Side-chain swaps in an antibody Fv against a glutaredoxin domain-containing protein

The binder covers a mixed surface on a glutaredoxin domain-containing protein. One helix presents a proline, a tryptophan and two basic side chains, while neighbouring loops and helices add hydrophobic patches and acidic groups.

Target sequence: MSAREVKVYSTPTCPWCRKVKQFFEDNGIEYKDFNVAEDSAAREEMINKCKQLAVPTICIDGEVIVGFNEAQLKEKLGL

Starting Fv: VH: EVKLVESGGGLVKPGGSLKLSCTASGITLSTDEMSWVRQIPEKRLEWVASIELLGVTHYPDSVKGRFTISRDNVRNILYLQMSSLRSEDTALYYCARLDDDSYWGQGTLVTVSS VL: DIVMTQAAFSNPVTLGTSASISCRSTKSYPDSYSDLLFYWYLQKPGQSPQLLIYQATKRASGVPDRFSSSGSGTDFTLRISRVEAEDVGVYYCAQDDQKPYTFGGGTKLEIK

Backbone model:
């Protein structure tokens, strides 16, 4: 199976962003982390492509998930 | 060194309005969620507003519709606009960052009394 | 809303002995990561709250190792070994997993 592209739009201190990152690390999921506080291109992408103003925003193979739902993420990632 | 300094507190009558300010140095307010937390003297702490990096705001039901948090990113100042004030809003109001690396100001006192 | 319950007072303690402060929350369905958003604060007399413990068990910068926190889910305990005079104050538990963010009512630590 091809590797999934997982992107996380976050800030360093966002509480729920911390949940998302820990979940991915615990389950061995590779992801790209975009710091929307300091990376203006990532911030613009989250706003304009994902249509989201809140972190965390997660993109798994183009599908946008806002916030953290452990059961939903496990289902989408086949865990 | 991070420093948060609140101002704008005072005595106000019920139904009145007041705008609090928090001047920040050592951190940039637009890079993280910022909050206002109030403390009724010698009693509990109550979260009353937060503003996220991109301007999304949150309030508990006790103040929703009466309080507005906002931020001036150029001057690095956090605000709390309070309206329709009630006696139960009497408290010391803190500007705070509530995360793993927490910072609090010294607070500004708001007294709502007829 | 998540209610955080603490006793208003700990038993007064003799300097050099241990104290424990409990906090119970009403979270109905915490996910496996809700503990990451649990905190302890100390408010010393005349001061603003200061962070002691974050992520349920981790000591904040500058906090001595005689402070420790244990527990999971809805029950957490802050333990202070070898209590010193500077530990006097009110201890608050807090959560920012669910809005509204909430604090415990505070537990006052007093020295005999």
């Amino acid at each position: 199976m091809s590797a999934r592209e997982v992107k996380v739009y976050s800030t360093p201190t966002c509480p729920w962003c911390r949940k998302v990152k820990q979940f991915f690390e615990d389950n061995g999921i590779e992801y790209k982390d975009f710091n929307v506080a300091e990376d203006s291109a990532a911030r613009e992408e989250m706003i304009n492509k994902c249509k989201q103003l809140a972190v965390p925003t997660i993109c798994i193979d183009g599908e946008v998930i806002v916030g953290f739902n452990e059961a939903q993420l496990k289902e989408k990632l086949g865990l | 060194e991070v420093k948060l300094v609140e101002s704008g507190g005072g005595l106000v009558k019920p139904g009145g309005s007041l705008k609090l300010s928090c001047t920040a140095s050592g951190i940039t307010l637009s890079t993280d969620e910022m909050s206002w937390v109030r403390q009724i003297p010698e009693k509990r702490l109550e979260w009353v507003a937060s503003i996220e990096l991109l301007g999304v705001t949150h309030y508990p039901d006790s103040v929703k519709g009466r309080f507005t948090i906002s931020r001036d990113n150029v001057r690095n100042i956090l605000y709390l606009q309070m309206s329709s004030l009630r006696s139960e809003d009497t408290a010391l109001y803190y500007c705070a960052r509530l995360d793993d690396d927490s910072y609090w100001g010294q607070g500004t006192l708001v007294t709502v009394s007829s | 809303d998540i209610v955080m319950t603490q006793a208003a007072f700990s038993n007064p303690v003799t300097l050099g002995t241990s104290a424990s402060i409990s906090c119970r929350s009403t979270k109905s369905y915490p996910d496996s990561y809700s503990d990451l958003l649990f905190y302890w604060y100390l408010q010393k007399p005349g001061q603003s709250p200061q962070l002691l413990i974050y992520q349920a068990t981790k000591r904040a910068s500058g906090v001595p190792d005689r402070f420790s926190s244990s527990g999971s889910g809805t029950d957490f305990t802050l333990r202070i070994s070898r209590v010193e005079a500077e530990d006097v104050g009110v201890y608050y538990c807090a959560q920012d997993d669910q809005k509204p963010y909430t604090f415990g009512g505070g537990t006052k630590l007093e020295i005999k």

Binder residues carry the prefix HC or LC, for heavy or light chain, and unprefixed residues belong to the target. Numbering is sequential along each chain and follows no antibody convention. All structures and outcomes here are computed predictions, plausible but untested by experiment. Each mutant is built from and compared with the reference, the best design so far, which is initially the starting Fv.

The first mutant combines HC L53F, LC L37V and LC Q98M, and its predicted affinity is far lower. In the reference, HC L53 rests against V36 and A37, LC L37 lies on P15 and K19, and LC Q98 grazes W16. The mutant cannot be placed reliably on the target, so no new contacts explain the loss.

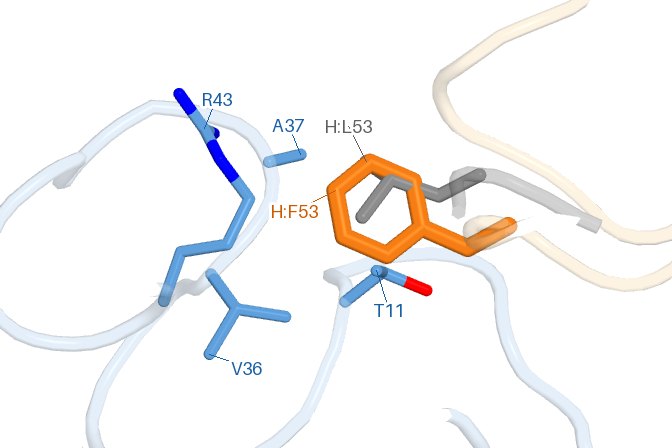
HC L53F is shown near target T11, V36, A37 and R43, with the old side chain gray, the new one orange and target residues blue. Dashes in these pictures mark polar contacts in a single prediction; the description keeps to bonds found in a majority of the models.

With LC K99T accompanying HC L53F and LC L37V, predicted binding is again far weaker. LC K99 has no stable contact to lose, and this mutant's placement is also uncertain. Suspicion falls on the two shared swaps, which these mutants cannot separate.

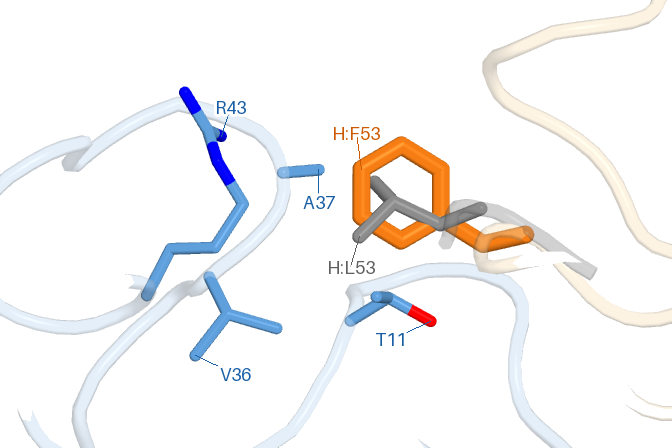
HC L53F is drawn with target T11, V36, A37 and R43.

Combining HC D32S, HC V56G and LC S32T is predicted to impair binding severely. In the reference, HC D32 hydrogen-bonds to T13, HC V56 leans on target L53, and LC S32 forms hydrogen bonds with E70. Three binding loops change at once, and without a dependable structure the cause stays open.

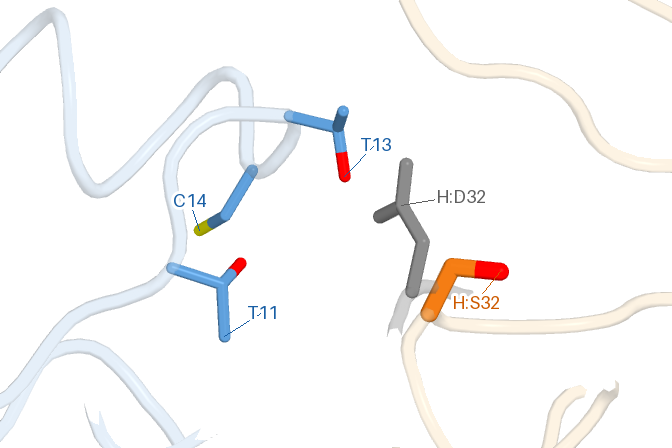
HC D32S appears beside target T11, T13 and C14.

The mutant carrying LC Y29E, LC Q98M and LC P100R is expected to be a stronger binder, and becomes the reference. LC positions 29 and 100 make no steady contact before or after, and the methionine only brushes W16, as the glutamine does. The changes lie elsewhere: HC E52 now meets A54 and hydrogen-bonds to the V55 backbone, while W16 gains a hydrogen bond with LC D96 and loses one with the LC D97 backbone. The benefit may therefore come indirectly, from how the loops sit.

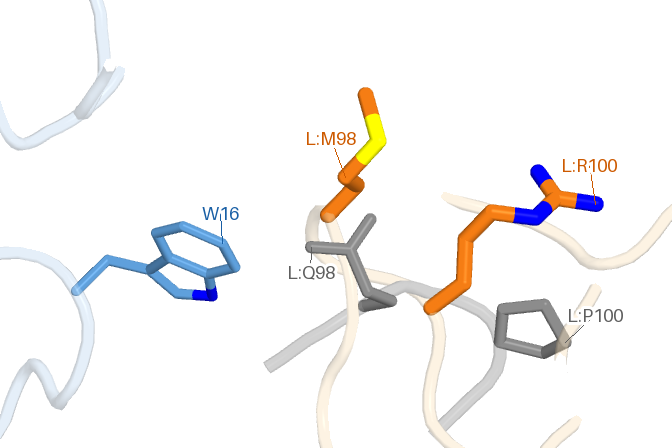
LC Q98M and LC P100R are shown with target W16.

Predicted affinity is lower with HC D99L, LC D31K and LC L36H. The leucine lies against T13 and P15 but cannot keep the aspartate's hydrogen bond to T13. The lysine gives up a salt bridge with K19, whose charge it now shares, and the histidine leaves K19 and Q22. HC E52 also loses its new contacts, so several losses could contribute.

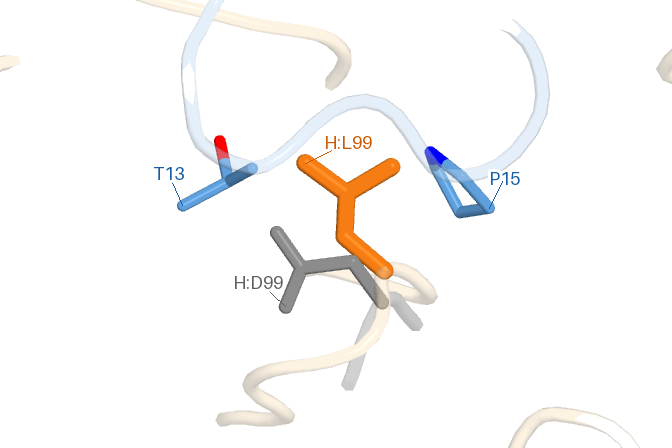
HC D99L is drawn beside target T13 and P15.

HC D32S, HC D99R and LC K99W together make predicted binding far weaker. Both HC positions lose their hydrogen bonds to T13, although the arginine still touches P15. The tryptophan keeps the lysine's contact with W16 and adds V55 and P56, without rescuing the mutant. A positive charge in CDR-H3, the loop facing R18, may also be unfavorable.

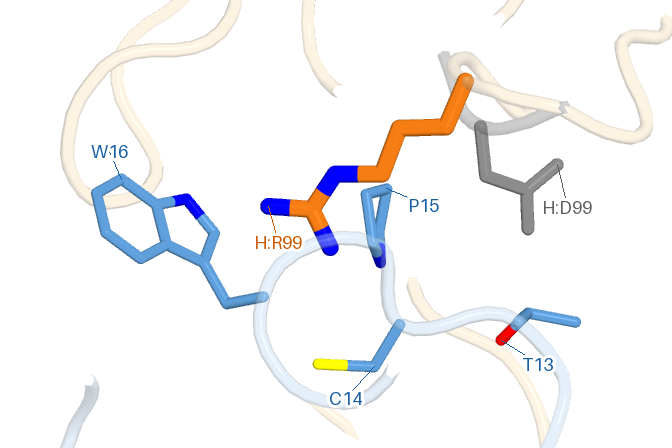
HC D99R is shown among target T13, C14, P15 and W16.

A mutant with HC L54Q, LC S34D and LC K99I is expected to be a much weaker binder. HC L54 sits among target R43, M46, I47 and L53, whereas glutamine loses M46 and I47, plausibly because its polar amide suits these nonpolar side chains poorly. LC I99 also drops the lysine's contact with W16. A new salt bridge from LC D34 to K19 is not enough to compensate.

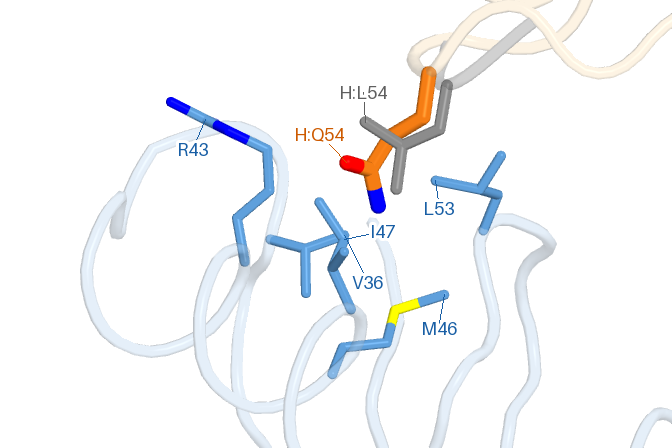
HC L54Q is drawn with target V36, R43, M46, I47 and L53.

For HC D32N, HC D100N and LC S34T, predicted affinity is lower. Asparagine keeps aspartate's shape but removes its charge: at HC position 100 a salt bridge with R18 becomes a hydrogen bond, and at HC position 32 the bond to T13 disappears. LC position 34 remains marginal. The lost charge beside R18 is a plausible cause, although HC D99 takes up a salt bridge there.

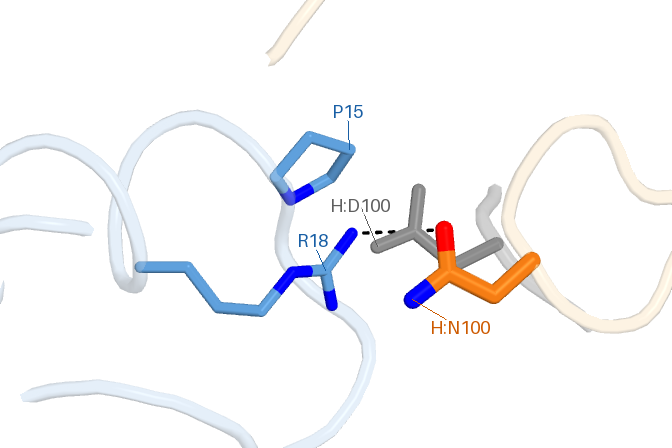
HC D100N appears with target P15 and R18.

Introducing HC E52M, HC D99L and LC K99W is predicted to impair binding greatly. Methionine keeps neither the glutamate's hydrogen bond to the V55 backbone nor its contact with A54, and the leucine again forfeits the bond to T13. The tryptophan reaches W16 and G67, but added nonpolar contact seems a poor exchange for these polar interactions.

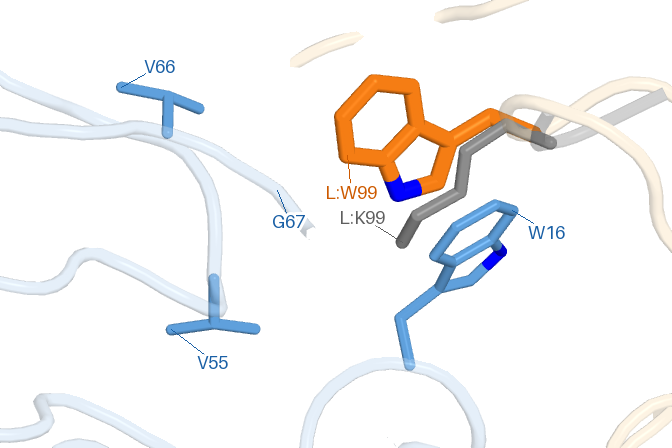
LC K99W is shown with target W16, V55, V66 and G67.

With LC L37V alone, predicted binding is stronger, and the swap joins the reference. Valine touches P15, W16 and K19 just as leucine does. Around it, LC L36 reaches R18, and W16 gains a backbone hydrogen bond with LC D96 and contact with LC M98 while losing LC K99. The shorter side chain may let the loops settle against the helix. This points toward HC L53F as the problem in the first two mutants, though their background differs.

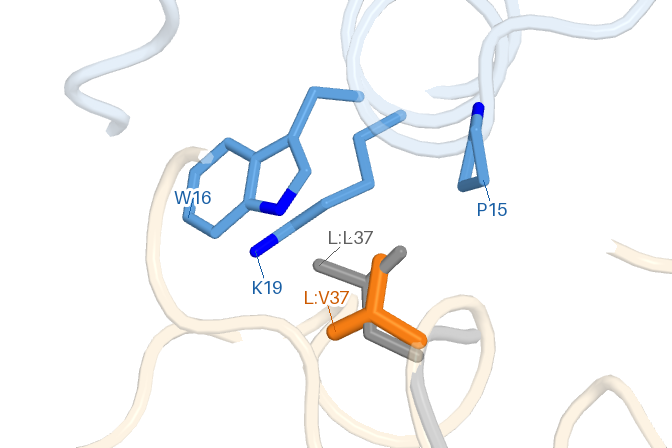
LC L37V is drawn against target P15, W16 and K19.

The combination of HC D99Q, LC D31N and LC Q55E has lower predicted affinity. The glutamine keeps P15 and adds T13, and LC E55 turns a glancing contact with R18 into a salt bridge. LC N31, however, loses the K19 salt bridge and the contact with F68. As with lysine at this position, giving up the pairing with K19 may cost more than is gained by relieving the repulsion from E70.

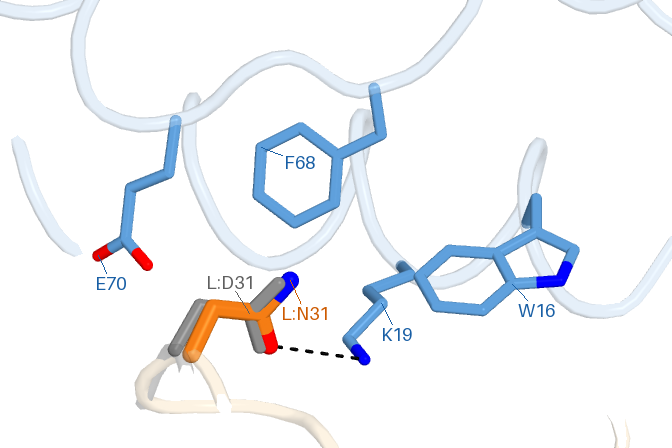
LC D31N is shown among target W16, K19, F68 and E70.

HC T31K, LC S34V and LC K99T are together predicted to improve binding, and all three pass into the reference. Where HC T31 only skims A37, the longer lysine lies along E38 and forms a salt bridge with it. LC position 34 still just grazes K19, and LC T99 gives up only faint contacts. The new charge pair is the most visible explanation, but no mutant tests it alone.

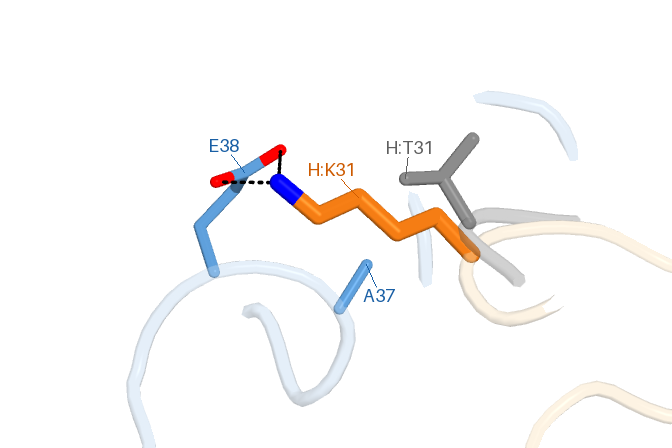
HC T31K appears beside target A37 and E38.

HC D100E leaves predicted affinity about the same, and the reference keeps its aspartate. Both acids form a salt bridge with R18. Taken with the earlier asparagine mutant, this suggests that charge matters more here than side-chain length.

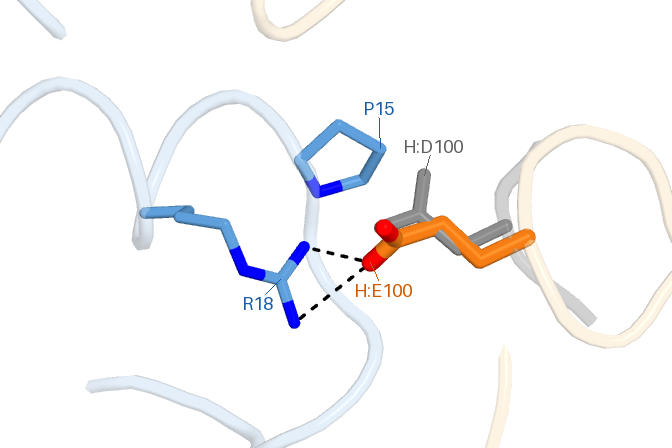
HC D100E is drawn with target P15 and R18.

With LC D96W, the Fv is expected to be a weaker binder. The backbone hydrogen bond to W16 survives and the new ring meets P15, but the side-chain hydrogen bond to W16 is gone, as is the contact between LC V37 and W16. A small hydrogen-bond acceptor appears to fit better here than a bulky aromatic group.

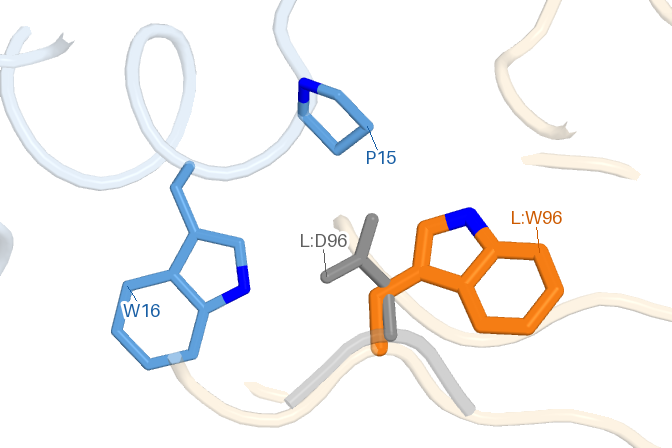
LC D96W is shown beside target P15 and W16.

When HC D99E, LC Y33P and LC L36D are combined, predicted binding is far weaker. LC Y33 spans K19, Q22, F23, D26, F68 and E70 and hydrogen-bonds to D26, whereas proline scarcely reaches E70. LC D36 gives up the leucine's fit against R18, K19 and Q22, and LC S32 loses its bonds to E70. HC E99 trades contact with P15 for a hydrogen bond to T13, but the release of much of CDR-L1 probably dominates.

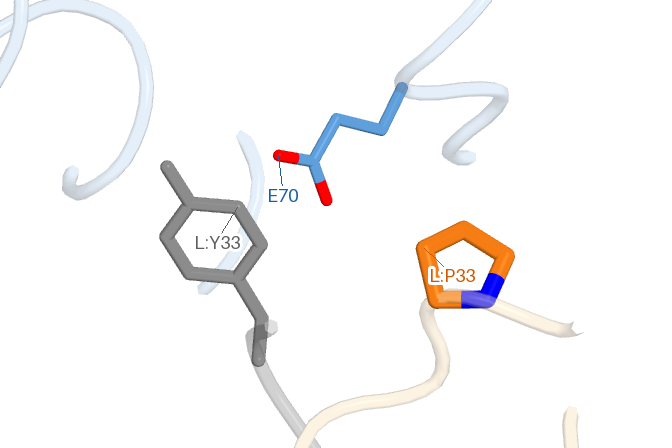
LC Y33P is shown near target E70, with the old binder laid onto the new pose.

For LC S32F, LC Y33T and LC L36F, predicted affinity is much lower. LC F32 loses the serine's hydrogen bonds to E70, and the small threonine replaces the tyrosine's broad footprint with slight contact at W16 and K19. LC F36 stays on R18 and K19 and exchanges Q22 for P15, but the neighbouring LC D31 salt bridge breaks. Again, the loop seems to lose its seat on the target.

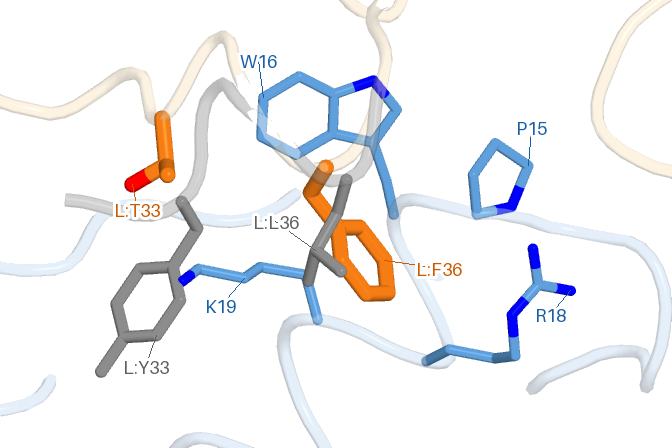
LC Y33T and LC L36F are shown with target P15, W16, R18 and K19, with the old binder laid onto the new pose.

HC D32A alone leaves predicted binding essentially unchanged and is not adopted. Alanine loses the hydrogen bond to T13 and makes no steady contact in its place. That bond thus appears dispensable, which suggests that the earlier mutants with serine or asparagine here suffer mainly from their other swaps.

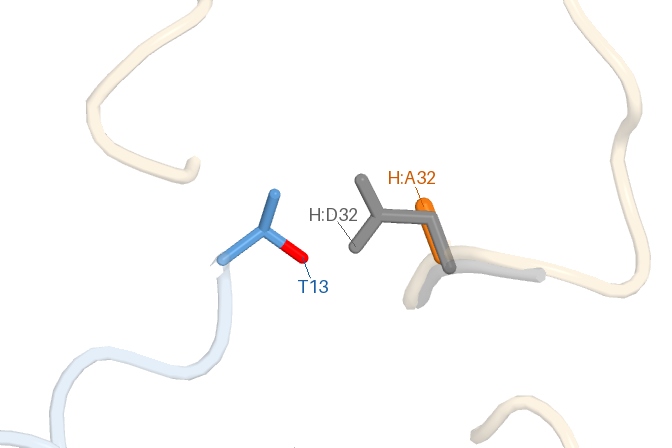
HC D32A is drawn beside target T13.

The best design overall carries HC T31K with LC Y29E, LC S34V, LC L37V, LC Q98M, LC K99T and LC P100R. Its predicted binding is far stronger than that of the starting Fv, and its interface is modelled with confidence.

Final Fv: VH: EVKLVESGGGLVKPGGSLKLSCTASGITLSKDEMSWVRQIPEKRLEWVASIELLGVTHYPDSVKGRFTISRDNVRNILYLQMSSLRSEDTALYYCARLDDDSYWGQGTLVTVSS VL: DIVMTQAAFSNPVTLGTSASISCRSTKSEPDSYVDLVFYWYLQKPGQSPQLLIYQATKRASGVPDRFSSSGSGTDFTLRISRVEAEDVGVYYCAQDDMTRYTFGGGTKLEIK

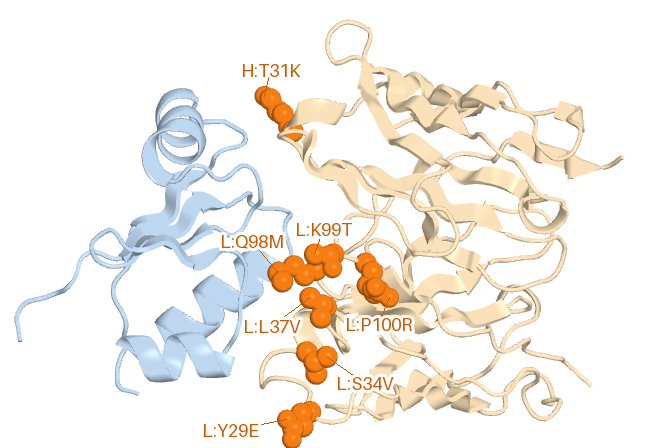
The final complex is shown with the target pale blue, the binder pale orange and the side chains that differ from the start as orange spheres.

The predictions favor a binder that meets the target's basic helix with acids and well-fitted nonpolar groups. Single swaps support valine over leucine at LC 37, aspartate over tryptophan at LC 96 beside W16, and either acid at HC 100 opposite R18. Combined swaps suggest, less firmly, an acid at LC 31 for K19, serine at LC 32 for E70, tyrosine at LC 33 across F23, D26 and F68, and leucine at LC 36.

Across the rest of the site, also on the evidence of combined swaps, they favor lysine at HC 31 opposite E38, glutamate at HC 52 for the V55 backbone, leucines at HC 53 and HC 54 on the hydrophobic patches, and aspartate at HC 99. The changes to avoid are removing the acids facing R18 and K19, replacing the LC Y33 ring with a small side chain, making HC 54 polar, and placing bulky rings at LC 96 or, probably, HC 53.